The starting design is a helical minibinder of 65 residues that lays its first helix across the strands of its target, a DUF211 domain-containing protein. All structures and binding changes described here are computed, not measured.

Target sequence: MSGGDEPLLRRVVLDVDAPSELEIIKLANELGRIKGVAAVYVKVEETDVGVLGLRIVMEGSIDFNEIRRVIEVNGAVIRSIDEVSVGEYILKG

Starting design: PSRRELRKKTFRTYQALRKAGVPIKLATESLNNPELFYELVKQYVPEDSPAGKEAREIMEEYKAQ

Modelled complex:
């Protein structure tokens, strides 16, 4: 499947590398402005030379391509998608 | 080196590729493709730069694994 017809995400947990200069409050606010986002959580899990390791949790009804775009425009990259929920309810797993 | 440590090193090289003008899609793809990573580093990252020296260390680590 290619193009923009992916299912909307109810919840996602991301492992993200970001420039150390990135203001995480700015990133969180920008992610929060994506259509369908109900909540955003950003935590710095680790630091290294020039790099922040972030854990990002988002809930709502969200187009993943928009999440990727906002992250990448801020100079960061998604290194893994650790958890995903689709549909109306969030299962505990 | 751990997979986590290699990630951080490759992210710094990603930053150098982006500063050199490599499009986001291509630079991002290289993070999971050692052959593409090597080609982009050779083409866009000056060998004598700090980023170029780190990129060569990364490529040696790929060989060691």
């Amino acid at each position: 499947m290619s193009g923009g017809d992916e299912p909307l995400l109810r919840r996602v947990v991301l492992d993200v590398d970001a420039p150390s200069e990135l203001e995480i409050i700015k990133l969180a606010n920008e992610l929060g402005r994506i259509k369908g986002v109900a909540a955003v959580y950003v935590k710095v899990e680790e630091t290294d030379v020039g790099v922040l390791g972030l854990r990002i949790v988002m809930e709502g009804s969200i187009d993943f391509n928009e999440i990727r775009r906002v992250i990448e425009v801020n100079g960061a990259v998604i290194r893994s998608i650790d958890e995903v929920s689709v549909g109306e309810y969030i299962l505990k797993g | 080196p751990s997979r986590r440590e290699l990630r951080k090193k490759t992210f710094r090289t990603y930053q150098a590729l982006r500063k050199a003008g490599v499009p986001i899609k291509l630079a991002t793809e290289s993070l999971n493709n050692p052959e593409l990573f090597y080609e982009l580093v050779k083409q866009y990252v000056p060998e004598d730069s700090p980023a170029g020296k780190e990129a060569r260390e990364i490529m040696e680590e790929y060989k060691a694994q």

On the binder's first helix, Arg4, Arg7, Lys8 and Arg12 form salt bridges with an acidic patch made of target Asp15, Asp17, Glu46 and Asp48. Binder Phe11 rests on a largely nonpolar surface beside it, while binder Tyr14 and Leu31 meet target Val77. This design is the first baseline, and each mutant is made from and compared with the baseline of the moment. Mutations are always in the binder.

## Mutant 1: Lys8 and Thr28

The model suggests that Lys8→Leu/Thr28→Met leaves affinity far lower than before. Lys8 pairs with target Asp17 and Glu46, whereas Thr28, on the second helix, only grazes the target. Leucine cannot form those salt bridges, a plausible cost, although the bulkier methionine may contribute.

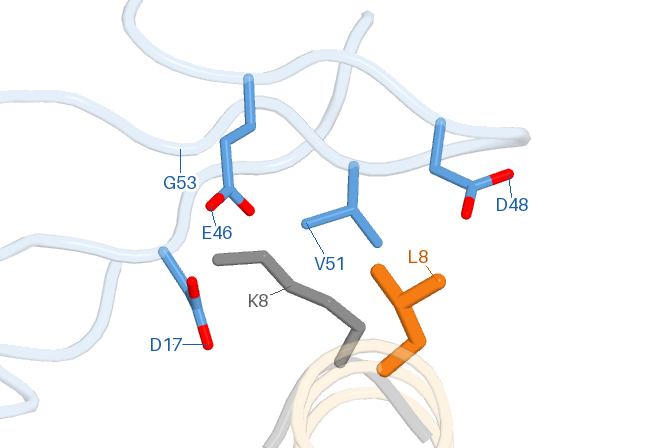
Lys8→Leu beside target Asp17, Glu46 and Asp48, with the old side chain gray, the new one orange and target residues blue. Here and below, any dashes link polar atoms that lie close in one sampled model; the description keeps to bonds found in a majority of the models.

## Mutant 2: Arg7 and Phe11

The Arg7→Lys/Phe11→Tyr mutant is predicted to bind far worse. Arg7 engages target Asp15, Asp17 and the backbone of target Arg79. Lysine keeps the charge but may not reproduce this network, and tyrosine may push a hydroxyl into nonpolar surroundings.

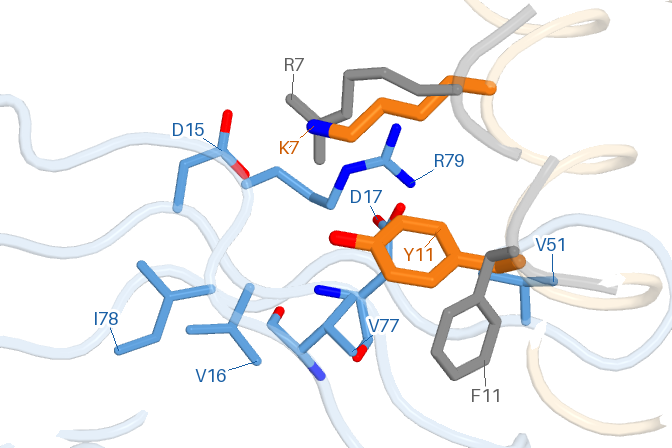
Arg7→Lys/Phe11→Tyr overlaid on the baseline pose, near target Asp15, Asp17 and Arg79.

## Mutant 3: Tyr14 and Thr28

With Tyr14→Ile/Thr28→Ser, modelled binding falls sharply. Tyr14 lies against target Val77, which Thr28 also brushes. Both replacements are smaller and may leave that valine less covered.

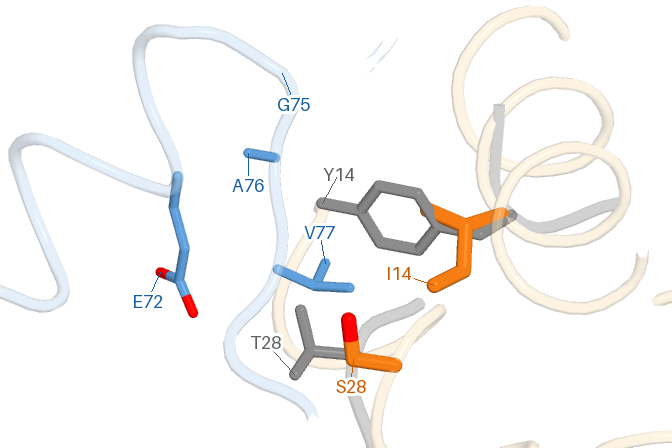
Tyr14→Ile/Thr28→Ser overlaid on the baseline pose, near target Glu72 and Val77.

## Mutant 4: Arg7, Thr10 and Phe11

Arg7→Asp/Thr10→Glu/Phe11→His puts predicted binding far below the baseline. Aspartate would face the target aspartates that Arg7 attracts, suggesting repulsion. Histidine is also more polar than Phe11, and the Thr10 hydroxyl, available to bond with target Arg79, is removed.

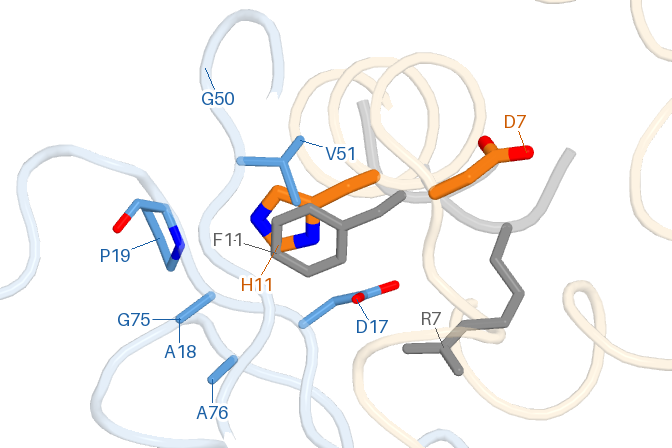
Arg7→Asp/Phe11→His overlaid on the baseline pose, near target Asp17, Pro19 and Val51.

## Mutant 5: Lys8 and Gln15

The computed interface of Lys8→Tyr/Gln15→Asn is weaker than the baseline's. Tyrosine gives up the lysine's salt bridges, and asparagine shortens a first-helix side chain that just reaches target Pro19 and Gly50. Either could matter.

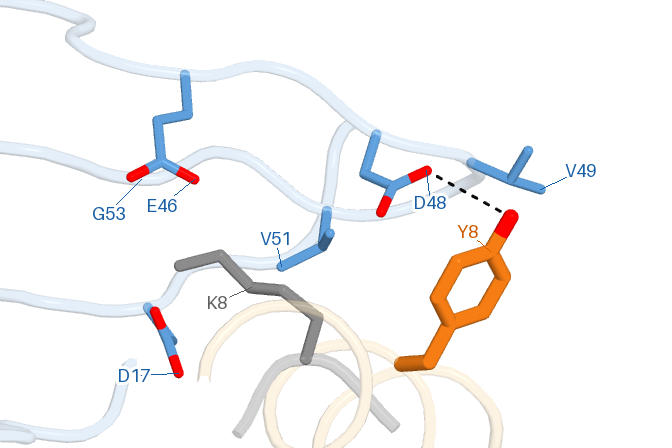
Lys8→Tyr beside target Asp17, Glu46 and Asp48.

## Mutant 6: Lys8 and Arg12

According to the model, Lys8→Arg/Arg12→Ala greatly lowers affinity. Arg12 pairs with target Asp48 and hydrogen-bonds to the backbone of target Val49. Alanine can do neither, and retaining a positive charge at position 8 appears insufficient.

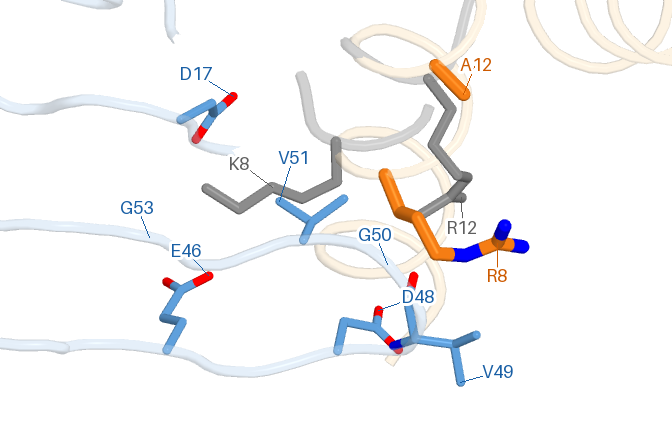
Lys8→Arg/Arg12→Ala beside target Glu46, Asp48 and Val49.

## Mutant 7: Lys8 and Tyr14

The Lys8→Leu/Tyr14→Phe mutant is expected to bind worse. Phenylalanine preserves a ring for target Val77, but leucine again removes charge from beside the acidic patch. The decline is milder than in mutant 1, implying that the accompanying mutation matters.

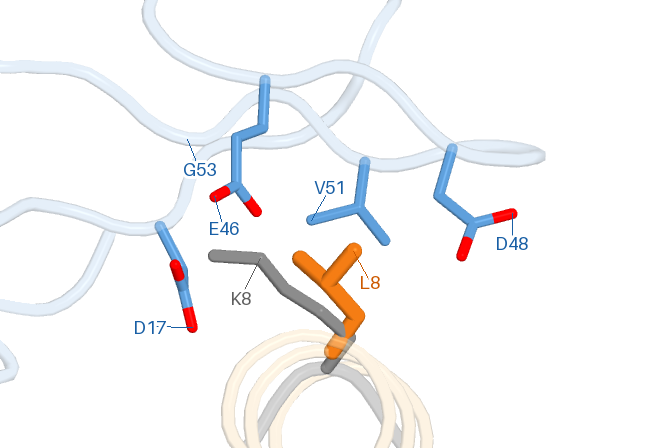
Lys8→Leu beside target Asp17, Glu46 and Val51.

## Mutant 8: Phe11, Tyr14 and Gln15

With Phe11→Tyr/Tyr14→Phe/Gln15→Met, predicted binding drops steeply. Phe11 fits against target Ala18, Pro19, Val51 and Val77, where an added hydroxyl could be hard to accommodate. This echoes mutant 2, though neither isolates the mutation.

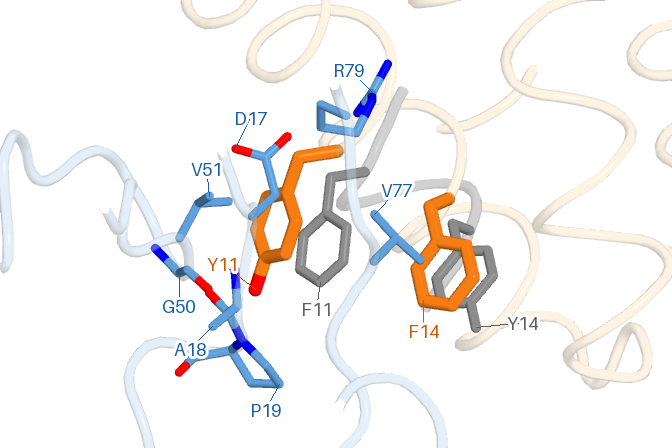
Phe11→Tyr/Tyr14→Phe overlaid on the baseline pose, near target Pro19, Val51 and Val77.

## Mutant 9: Lys8 and Gln15

Lys8→Asn/Gln15→Phe takes modelled binding far below the baseline. Asparagine is neutral and probably too short to span target Asp17 and Glu46 as lysine does, while phenylalanine may crowd target Pro19 and Gly50.

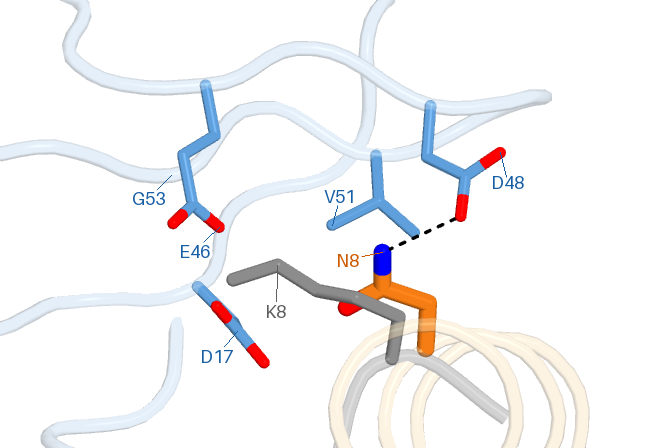
Lys8→Asn beside target Asp17, Glu46 and Asp48.

## Mutant 10: Lys8, Lys9 and Gln15

The computed interface of Lys8→Tyr/Lys9→Met/Gln15→Met is much weaker than the baseline's. Lys9 has no stable target contact, but removing both lysines may reduce attraction to the acidic patch. Methionine also lacks the hydrogen-bonding amide of Gln15.

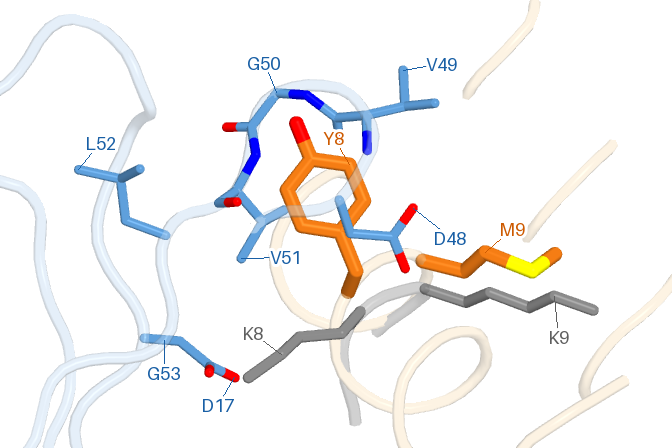
Lys8→Tyr/Lys9→Met overlaid on the baseline pose, near target Asp17, Asp48 and Val51.

## Mutant 11: Lys8, Thr10 and Thr13

The model suggests that Lys8→Tyr/Thr10→Val/Thr13→Val leaves affinity far higher, and this mutant becomes the baseline. Tyr8 retains the lysine's packing against target Asp17, Glu46, Asp48 and Val51, trading the salt bridges for a hydrogen bond to Glu46. Binder positions 7 and 10 lose their hydrogen bonds to target Arg79, while binder Gln15 gains one to the backbone of target Gly50.

Neither valine contacts the target steadily, so any benefit from them may arise within the binder. Tyr8 also appears in mutants 5 and 10, which suggests that its value depends on the valines, on keeping Gln15, or on both.

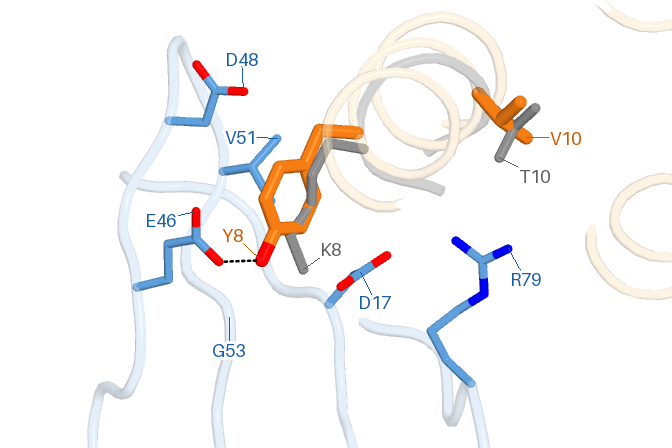
Lys8→Tyr/Thr10→Val beside target Asp17, Glu46 and Arg79.

## Mutant 12: Arg7, Phe11 and Tyr14

The Arg7→Glu/Phe11→Tyr/Tyr14→Arg mutant is predicted to bind far worse than the new baseline. Glutamate reverses the charge facing target Asp15 and Asp17, position 11 again gains a hydroxyl, and arginine replaces the ring on target Val77. Each is a plausible liability.

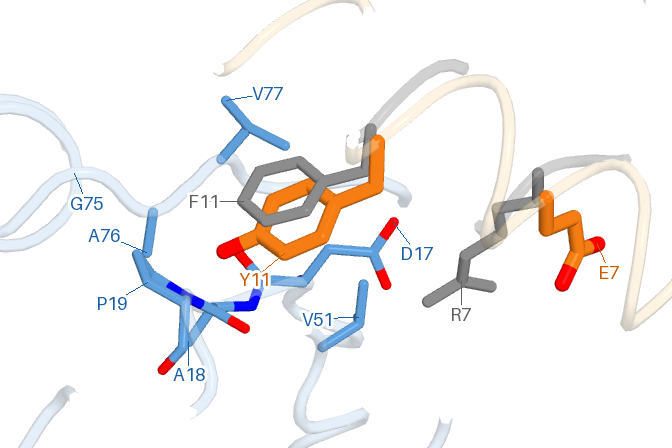
Arg7→Glu/Phe11→Tyr overlaid on the baseline pose, near target Asp17, Pro19 and Val77.

## Mutant 13: Ala27 and Pro50

With Ala27→Thr/Pro50→Glu, modelled binding rises, and both mutations join the baseline. Neither original residue has a stable target contact. Thr27, in a loop, now just brushes target Val77, and Glu50, on the fourth helix, remains unengaged.

Elsewhere, binder Gln15 switches its hydrogen bond from the backbone of target Gly50 to that of target Gly75, against which binder Arg18 now rests. Binder Lys19 pairs with target Glu21, while the salt bridges from Arg7 to target Asp15 and from Arg12 to target Asp48 disappear. The binder seems to settle differently, but the contacts do not reveal which mutation causes this.

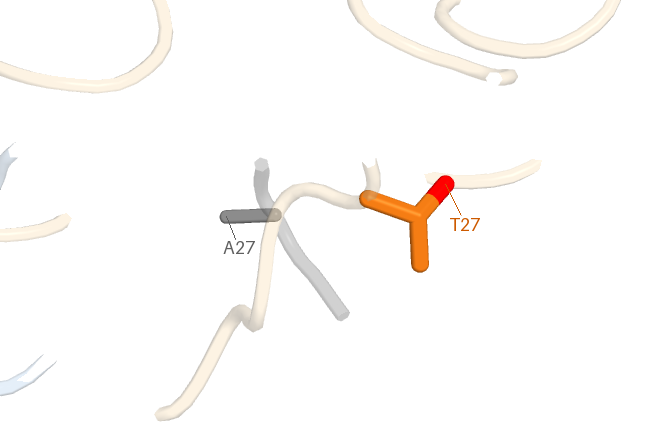
Ala27→Thr, with the old binder overlaid on the new pose and no target residue close enough to draw.

## Mutant 14: Tyr8 and Gln15

Tyr8→Leu/Gln15→Gly sends predicted binding far below the baseline. Leucine cannot hydrogen-bond to target Glu46. Glycine removes the side chain that reaches target Pro19 and Gly75, and may also loosen the helix.

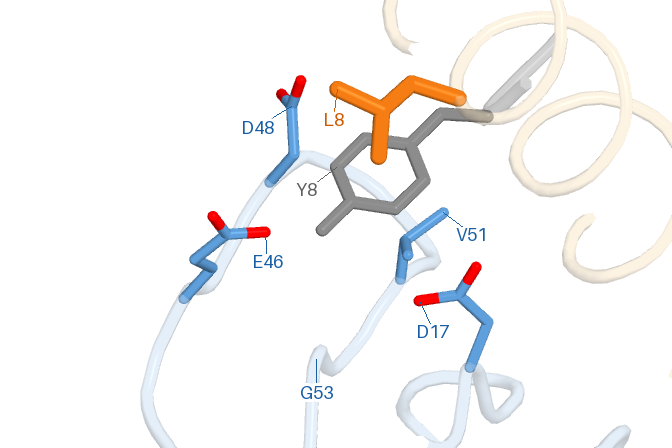
Tyr8→Leu beside target Asp17, Glu46 and Val51.

## Mutant 15: Arg4, Tyr8 and Gln15

The computed interface of Arg4→Pro/Tyr8→Phe/Gln15→Arg is far weaker than the baseline's. Target Glu46 stands to lose both its salt bridge with Arg4 and its hydrogen bond with Tyr8. Proline may also disturb the helix, and arginine may fit poorly where Gln15 sits.

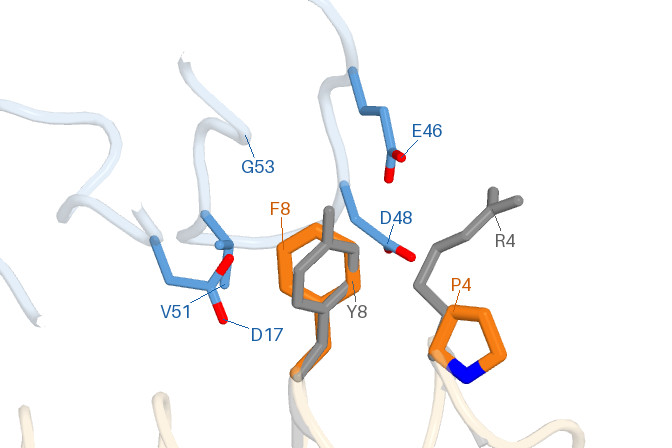
Arg4→Pro/Tyr8→Phe overlaid on the baseline pose, near target Asp17, Glu46 and Asp48.

## Mutant 16: Gln15 and Leu31

The model gives Gln15→Phe/Leu31→Ile much lower affinity. Phenylalanine cannot supply the hydrogen bond to target Gly75. On the second helix, Leu31 lies against target Val77 and Arg79, a fit that the differently branched isoleucine may not preserve.

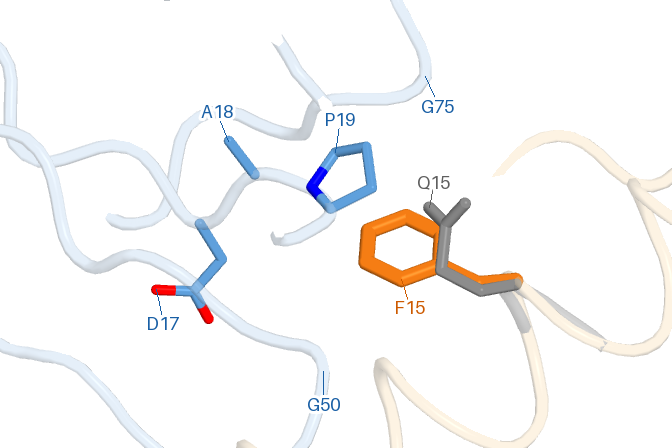
Gln15→Phe overlaid on the baseline pose, near target Pro19, Gly50 and Gly75.

## The resulting design and its interface

The best design is mutant 13, which carries Lys8→Tyr/Thr10→Val/Thr13→Val/Ala27→Thr/Pro50→Glu. It is predicted to bind far better than the start, with a confidently modelled interface.

Final design: PSRRELRYKVFRVYQALRKAGVPIKLTTESLNNPELFYELVKQYVPEDSEAGKEAREIMEEYKAQ

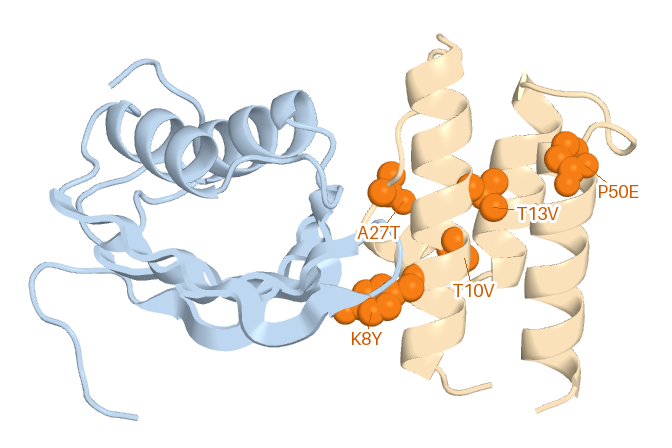
The whole final complex, with the target pale blue, the binder pale orange and side chains that differ from the start as orange spheres.

No mutation appears alone, and the model cannot place any of the rejected mutants reliably on the target, so preferences at single positions remain inferences.

The predictions favor a first helix that offers positive charge to the target's acidic residues and aromatic rings to its nonpolar surface. Binder Arg4, Arg7 and Lys19 pair with target Glu46, Asp17 and Glu21, respectively. Binder Phe11 covers the patch around target Pro19, Val51 and Val77, with binder Tyr14 alongside. At binder position 8, tyrosine combines packing with a hydrogen bond, but is favored only in designs that also carry Val10, Val13 and Gln15. Binder Arg12 and Gln15 supply long polar side chains that reach the target's backbone.

Beyond that helix, binder Lys25 pairs with target Glu72, binder Leu26 and Leu31 cover target Val77, and binder Thr28 and Asn32 hydrogen-bond to the backbone of target Ile78 and Arg79. The predictions argue against acidic residues at binder position 7, more polar rings at 11, loss of the ring at 14 and replacement of Gln15. They favor keeping these anchors while varying positions outside the direct contacts, which feature in both improved mutants.